The target was the DjlA N-terminal domain-containing co-chaperone protein from Spirosomataceae, possibly just one domain of it. Its site was largely helical, with acidic and basic side chains alongside a tyrosine and several nonpolar residues.

Target sequence: MLAFYQQLGKVFYGIAHVDGTVRFDEVEKLDTIVKNHWLPLEDTFDEFDTDSAYQIEIVFSWLNENDWDQSSILSDFKDYIKEHPKLFSKANRQLIYDTAEQIAESFHGMNKKEKSYLIELGHLLDD

Starting antibody Fv: VH: QVQLQESGPGLVKPSETLSLTCTVSGYSDKVLVYYNWIRQPFGKGLEWMGYINVVSNTNFNPSLKNRVTISRDTSKNQFSLKLSSVTAADTAVYYCARIERPEIRVYWGQGTTVTVSS VL: DIQMTQSPSSLSASVGDRVTITCRASQDISNNLNWYQQKPGKAPKLLIYYADDLQSGVPSRFSGSGSGTDYTFTISSLQPEDIATYFCQQRKDGTMTFGGGTKLEIK

Here is the predicted structure of the unmutated complex.
């Protein structure tokens, strides 16, 4: 489960960094979404540790602090989905997409790079 | 081919609850899909009422949220609208619509006219 | 609660004319703007999504542009079959609001 949330931290970093810069609005949006939507899911997922959902923000912050190249994030995520299909319930796939979309919308609108990233992510999650 | 069809009574008395059902055929197992109710008073613009997604999470137009309920019956491939305490202002054509994301596709029903009258 | 102001409310133009319709949102909608065509007695049809992306099968004379709060829909050369009412629609943060519509007629 830790690895699952770590992958989500990478995916959400990827949408926030797709223009080369992560904005404070995007960081604040992610923090709100994790607290309101990802942390409460522990009652829905008996096999998961409550503190593990903070790994989303921990990994996101580490990647941002190191200005990590986001180019391989979705290809790695594709492989992770194939290896762990039970973790990708309809509910989790919907919440992953909604989180990424809200991050993309949090600063000055959705540009072509953000649209392209979300399209690729959506295809991975609908398969 | 995904198709949507609205059904329900065309006449509802004031103060009662309007109830409509949308039947979806040509079912697709996509996850990023939103089932919407949208209405249009005669000669006027469109008003989004709300949606329900494939895991039954809902979102509603804030101006209507205290009166609107949207639900699903997955065994019948249906989703339904209930609008409480109707008045003549609720007389409209009611559309159901399936919106797919991220590459936007919108499938509409034919629309059904509901008149609120004594 | 995002309000959409669409103008003009009606428009008459000749075949071959360039037609422009505008929508203004009450706040930044991050290019989450769609354009729909509705013919009498029919459900709306999506033409443009994400402000400038043309839906499959929609003729290239239709286009969209804009950003932030201000968006424009253009028909480069009006055809007789383009008689309809056009609506913009925003979809930021999971809610939807339609503009008031523009009724387009041929002179």
């Amino acid at each position: 489960m830790l690895a699952f949330y770590q992958q989500l931290g990478k995916v959400f970093y990827g949408i926030a960094h797709v223009d080369g810069t992560v904005r404070f609005d995007e960081v604040e949006k992610l923090d709100t979404i994790v607290k309101n939507h990802w942390l409460p899911l522990e009652d829905t997922f008996d096999e998961f540790d409550t503190d593990s959902a903070y790994q989303i923000e921990i990994v996101f912050s580490w990647l941002n602090e190191n200005d990590w190249d986001q180019s391989s994030i979705l290809s790695d995520f594709k492989d992770y989905i194939k290896e762990h299909p039970k973790l990708f319930s309809k509910a989790n796939r919907q919440l992953i997409y909604d989180t990424a979309e809200q991050i993309a919308e949090s600063f000055h609108g959705m540009n072509k790079k953000e649209k392209s990233y979300l399209i690729e992510l959506g295809h991975l999650l609908d398969d | 081919q995904v198709q949507l069809q609205e059904s329900g009574p065309g006449l509802v008395k004031p103060s009662e609850t309007l109830s409509l059902t949308c039947t979806v055929s040509g079912y697709s197992d996509k996850v990023l899909v939103y089932y919407n109710w949208i209405r249009q008073p005669f000669g006027k613009g469109l008003e989004w009422m709300g949606y329900i997604n494939v895991v039954s999470n809902t979102n509603f137009n804030p101006s209507l949220k205290n009166r609107v309920t949207i639900s699903r019956d997955t065994s019948k491939n249906q989703f339904s609208l209930k609008l409480s305490s109707v008045t003549a202002a609720d007389t409209a054509v009611y559309y159901c619509a399936r919106i797919e994301r991220p590459e936007i596709r919108v499938y509409w029903g034919q629309g059904t006219t509901v008149t609120v009258s004594s | 609660d995002i309000q959409m102001t669409q103008s003009p409310s009606s428009l008459s133009a000749s075949v071959g004319d360039r037609v422009t319709i505008t929508c203004r949102a009450s706040q930044d909608i991050s290019n989450n703007l769609n354009w729909y065509q509705q013919k009498p007695g029919k459900a709306p049809k999506l033409l443009i999504y994400y402000a400038d992306d043309l839906q499959s099968g929609v003729p290239s004379r239709f286009s969209g542009s804009g950003s932030g709060t201000d968006y424009t829909f253009t028909i480069s050369s009006l055809q007789p079959e383009d008689i309809a009412t056009y609506f913009c629609q925003q979809r930021k943060d999971g809610t939807m609001t339609f503009g008031g519509g523009t009724k387009l007629e041929i002179k």

All structures and binding effects were computed, and none was tested experimentally. Each chain is numbered sequentially, with H: and L: marking the binder's heavy and light chains and target residues left unprefixed. Each mutant was compared with the reference, the best design up to that point.

The first mutant combined H:D29I, at a position with no steady contact, and L:R91E, replacing an arginine salt-bridged to E101 and E105. Through these mutations, predicted affinity fell sharply. The complex could not be modeled reliably, but placing an acid beside the glutamates plausibly turned attraction into repulsion.

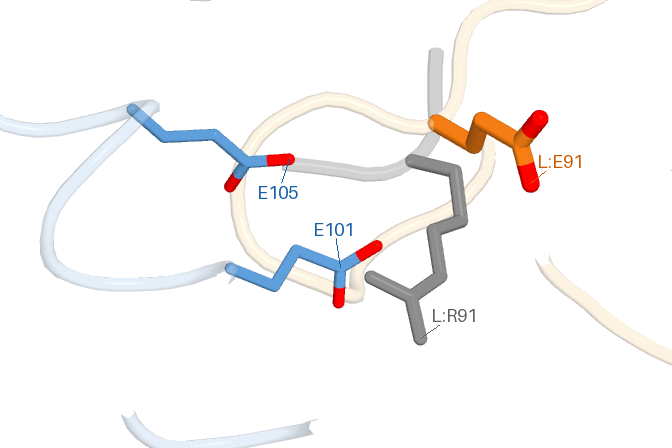
L:R91E beside E101 and E105, with the old side chain gray, the new one orange and target residues blue. Each close-up shows one of several predicted models, with close polar atoms joined by dashes; the text goes by what most predictions agree on, which may be fewer bonds.

H:R101Y replaced an arginine paired with E101, and H:P102I a proline resting against Y97, I119 and G122. Their effect was to lower predicted affinity greatly. The tyrosine met Y97 and G122 and hydrogen-bonded to H123, while the isoleucine lay against K115 and I119. Light-chain hydrogen bonds to E105, M110 and K115 disappeared, suggesting that the altered CDR-H3 disturbed the fit beyond its own loop.

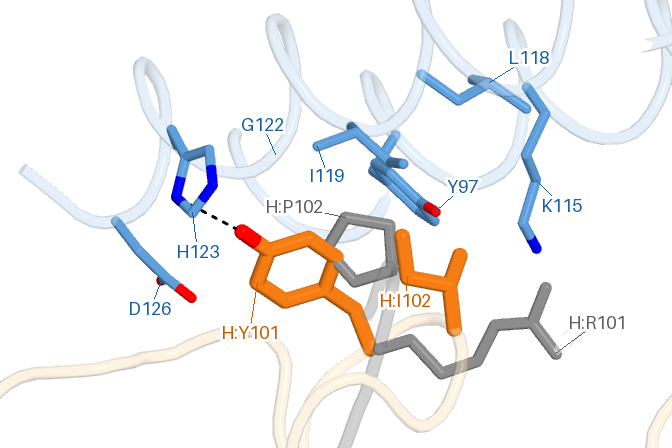
H:R101Y and H:P102I with Y97, K115, I119, G122 and H123.

H:R101F removed the same salt bridge to E101, while L:G94K changed a CDR-L3 glycine with no steady partner. When they were introduced, the modeled complex was tighter, and this mutant became the reference. The phenylalanine leaned on Y97, and the lysine formed salt bridges with D98 and E101. Together these probably outweighed the losses, which included the bridge from L:R91 to E105.

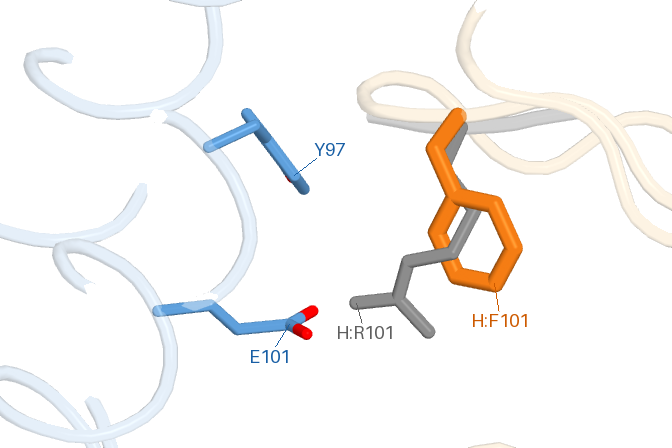
H:R101F with Y97 and E101.

H:V31R replaced a valine that touched K90 and R93 and bonded through its backbone to D126; L:S30T replaced a serine hydrogen-bonded to the E105 backbone. With this pair, predicted affinity dropped steeply. The threonine engaged G109 and M110, and the arginine bonded to the D126 and D127 backbones. However, the arginine also approached R93, and neighboring residues lost packing, so repulsion and crowding may have outweighed the new bonds.

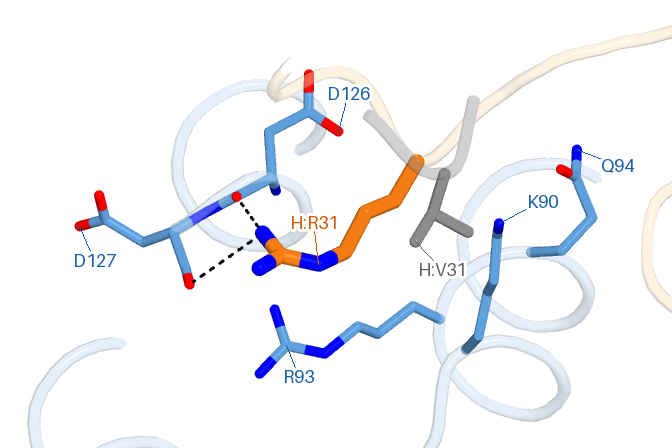
H:V31R with K90, R93, D126 and D127.

H:E103W enlarged a residue lying against I119, and L:Y50K replaced a tyrosine that held K115 by packing and a backbone hydrogen bond. These mutations greatly lowered computed affinity. No dependable binding geometry emerged, leaving tryptophan's bulk and repulsion between the new lysine and K115 as conjectures.

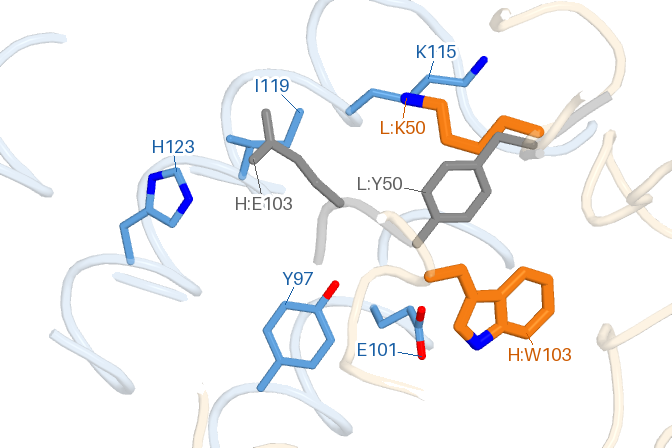
L:Y50K and H:E103W laid onto the reference pose, with Y97, E101, K115, I119 and H123.

H:L32G removed a CDR-H1 leucine spanning Q94, Y97, G122 and D126, and H:E103S shortened the glutamate beside I119. When both were introduced, predicted binding was about the same, and the reference stood. The glycine only grazed Y97, as did the serine I119. The binder shifted, however, bringing H:V31 onto Q94 and Y97 and H:V55 onto Q94, which perhaps compensated.

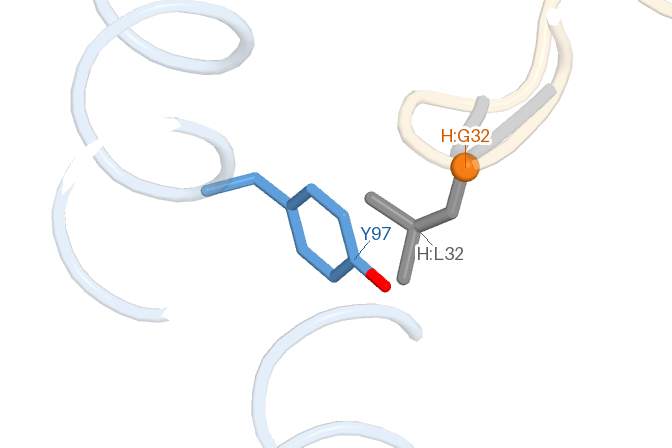
H:L32G beside Y97, with the old binder laid onto the new pose.

H:L32I altered that same leucine, while H:V55E replaced a CDR-H2 valine touching K90 and A91. Through these changes, expected affinity fell. The isoleucine kept Q94 and Y97 but lost G122 and D126, and the glutamate sat near D98. Reduced reach and repulsion between acids were both plausible causes, despite a new salt bridge from H:K30 to D126.

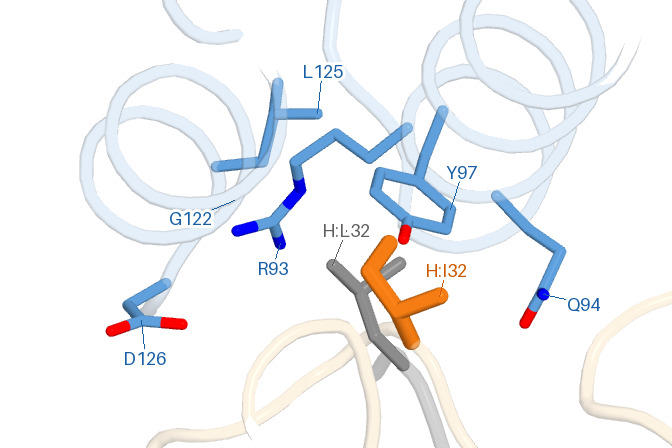
H:L32I with Q94, Y97, G122 and D126.

H:F101N replaced the ring against Y97, and L:N32L an asparagine hydrogen-bonded to E105. The pair left predicted affinity roughly unchanged and was not retained. The new asparagine still touched Y97, and the leucine rested against E105, suggesting that neither the ring nor the hydrogen bond was indispensable.

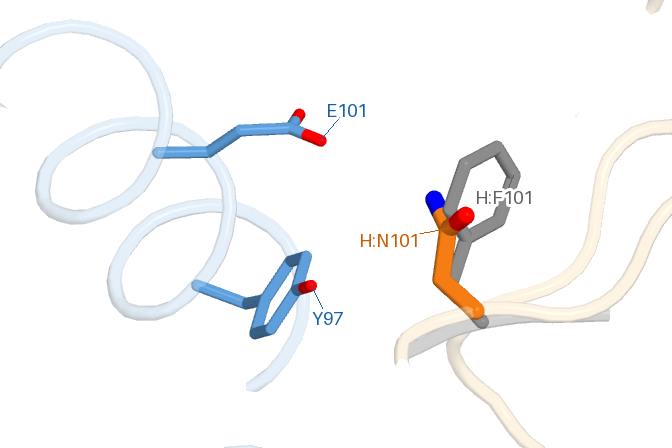
H:F101N with Y97 and E101.

L:N32D charged the asparagine bonded to E105, and L:T95L changed a residue without steady target contact. When they were introduced, the modeled complex was tighter, giving a new reference. The aspartate touched E105 and lay close to its like charge and that of E101, while the leucine found no lasting partner. Those contacts did not explain the gain. Indirect effects might have, since H:K30 now bridged to D126, H:P102 reached H123, and L:S30 regained a backbone bond with M110.

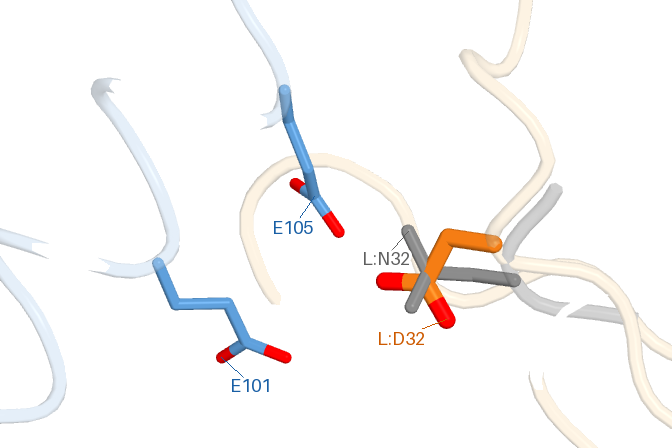
L:N32D with E101 and E105.

H:L32S shortened the leucine spanning Q94, Y97, G122 and D126; L:D93G removed an aspartate salt-bridged to K29 and backbone-bonded to E105. With these mutations, predicted affinity declined. The serine kept Q94 and Y97 and bonded to D98 but lost G122 and D126, and the glycine made no steady contact. Either set of losses could have contributed, as could the broken bridge from H:K30 to D126.

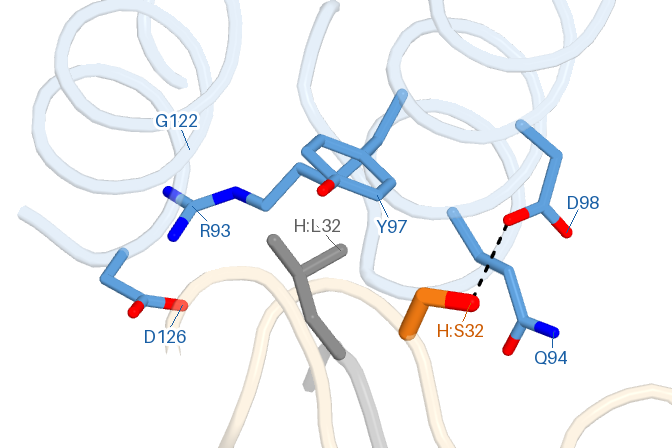
H:L32S with Q94, Y97, D98, G122 and D126.

H:S28V changed a serine with no steady partner, and L:S30G one that touched E105 and bonded to the E105 and M110 backbones. Together they raised predicted affinity, and the mutant became the reference. The valine still had no regular contact, and the glycine kept only the backbone bond with M110. No new contact accounted for the improvement, though more favorable loop conformations were a possibility.

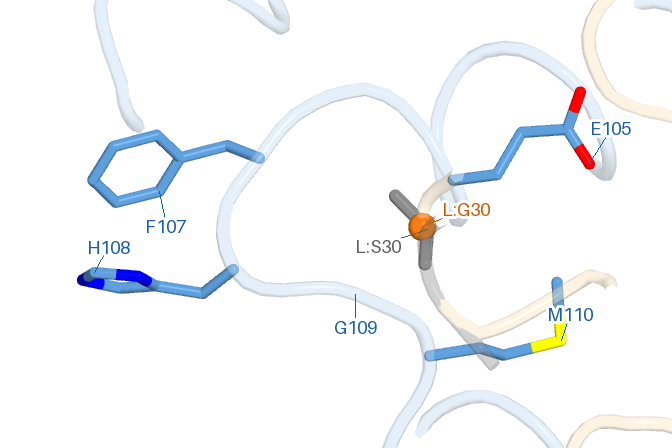
L:S30G with E105, G109 and M110.

H:L32A trimmed the leucine, now against Y97, G122 and D126, and L:K94S replaced the lysine bridging D98 and E101. When both were present, the modeled complex was far weaker. The alanine touched only Y97, and the serine held nothing steadily. Because a mutant with glycine at H:32 had been tolerated, the lost salt bridges were the likelier cause, though their effect was not isolated.

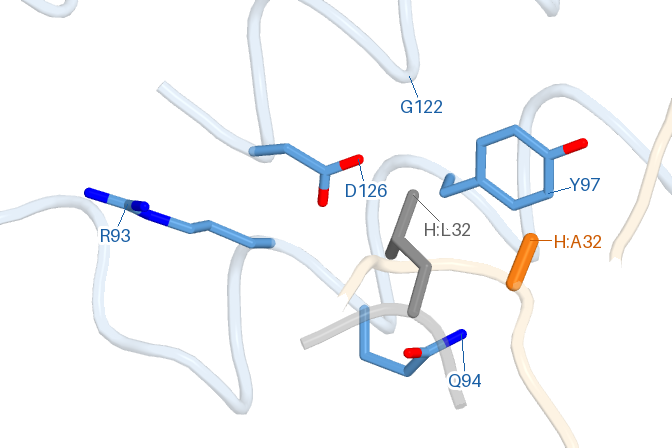
H:L32A with Y97, G122 and D126.

H:V33P replaced a valine that brushed Q94, and L:N31S an asparagine that touched G109 and M110 and bonded to the M110 backbone. Through this pair, computed affinity fell. Both new residues preserved those contacts, but H:K30 and H:L32 lost their hold on D126. Proline's constrained backbone may have reshaped CDR-H1.

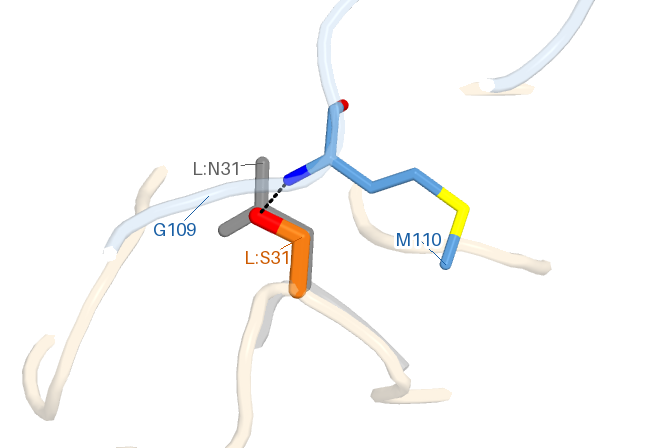
L:N31S with G109 and M110.

H:L32N made the position against Y97, G122 and D126 polar, while L:Y50W replaced a tyrosine that lay against M110 and K115 and hydrogen-bonded to E101. The result was much lower predicted affinity. The asparagine kept Y97 and bonded to Q94 but released G122 and D126. The tryptophan preserved the packing yet, lacking a hydroxyl, lost the bond to E101. Either loss could have mattered.

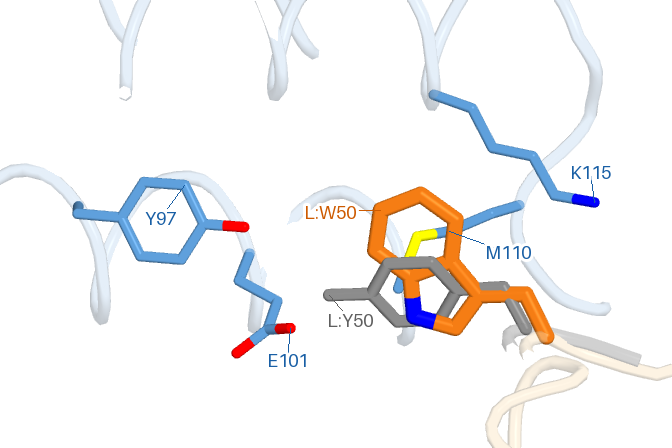
L:Y50W with Y97, E101, M110 and K115.

H:L32W enlarged the same leucine, and H:P102L replaced the proline against Y97, I119, G122 and H123. When they were introduced, the complex was predicted to be far weaker. The tryptophan kept its predecessor's packing partners and added H123 but lost the backbone bond to D126; the new leucine touched Y97, M110, L118 and I119. H:F101 came away from Y97, hinting that the added bulk crowded this shared surface.

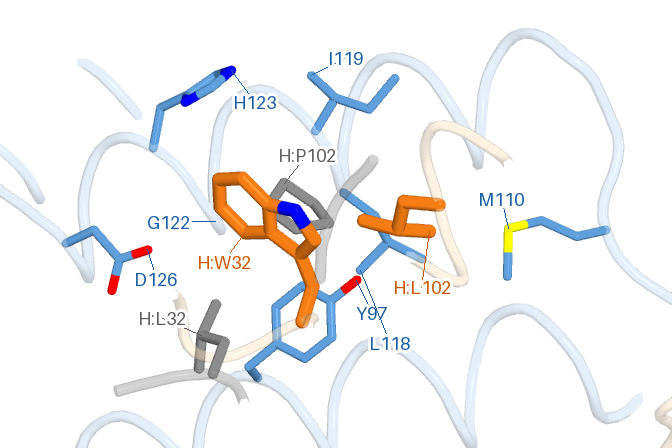
H:L32W and H:P102L with Y97, M110, L118, I119, G122, H123 and D126.

The best design carried H:S28V, H:R101F, L:S30G, L:N32D, L:G94K and L:T95L. Its interface was modeled with confidence, and it was predicted to bind far better than the starting Fv.

Final sequence: VH: QVQLQESGPGLVKPSETLSLTCTVSGYVDKVLVYYNWIRQPFGKGLEWMGYINVVSNTNFNPSLKNRVTISRDTSKNQFSLKLSSVTAADTAVYYCARIEFPEIRVYWGQGTTVTVSS VL: DIQMTQSPSSLSASVGDRVTITCRASQDIGNDLNWYQQKPGKAPKLLIYYADDLQSGVPSRFSGSGSGTDYTFTISSLQPEDIATYFCQQRKDKLMTFGGGTKLEIK

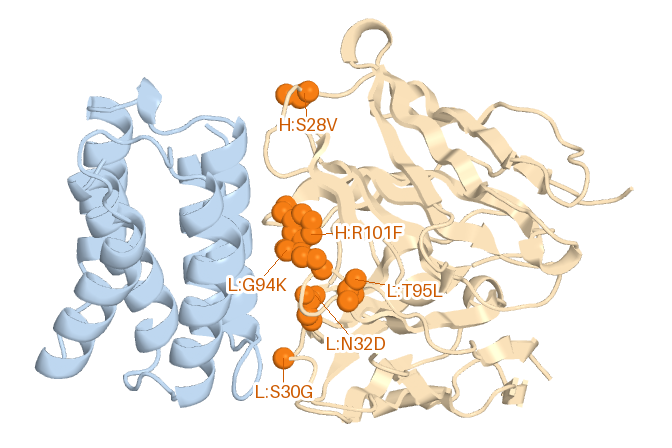
The final complex, with the target pale blue, the binder pale orange and the mutated side chains as orange spheres.

The predictions favored moderately sized nonpolar residues around Y97 and G122, notably leucine at H:32 and proline at H:102, with valine at H:31 beside K90 and R93. No mutant replacing these improved, although one with glycine at H:32 broke even in a shifted pose. At H:101, phenylalanine or asparagine could meet Y97. In the light chain, the favored arrangement set the positive L:R91 and L:K94 against the acidic D98 and E101 patch, L:D93 against K29, and the unvaried L:D52 and L:D53 against K115. It also kept tyrosine at L:50 and a backbone bond to M110 from L:30, where glycine sufficed.

The predictions disfavored extra bulk at H:32 and H:102, proline at H:33, and like charges facing the target at H:31, H:55 and L:91, although L:D32 showed that such a charge could be accommodated elsewhere. Since every mutation came with a partner, each single-position preference remained an inference.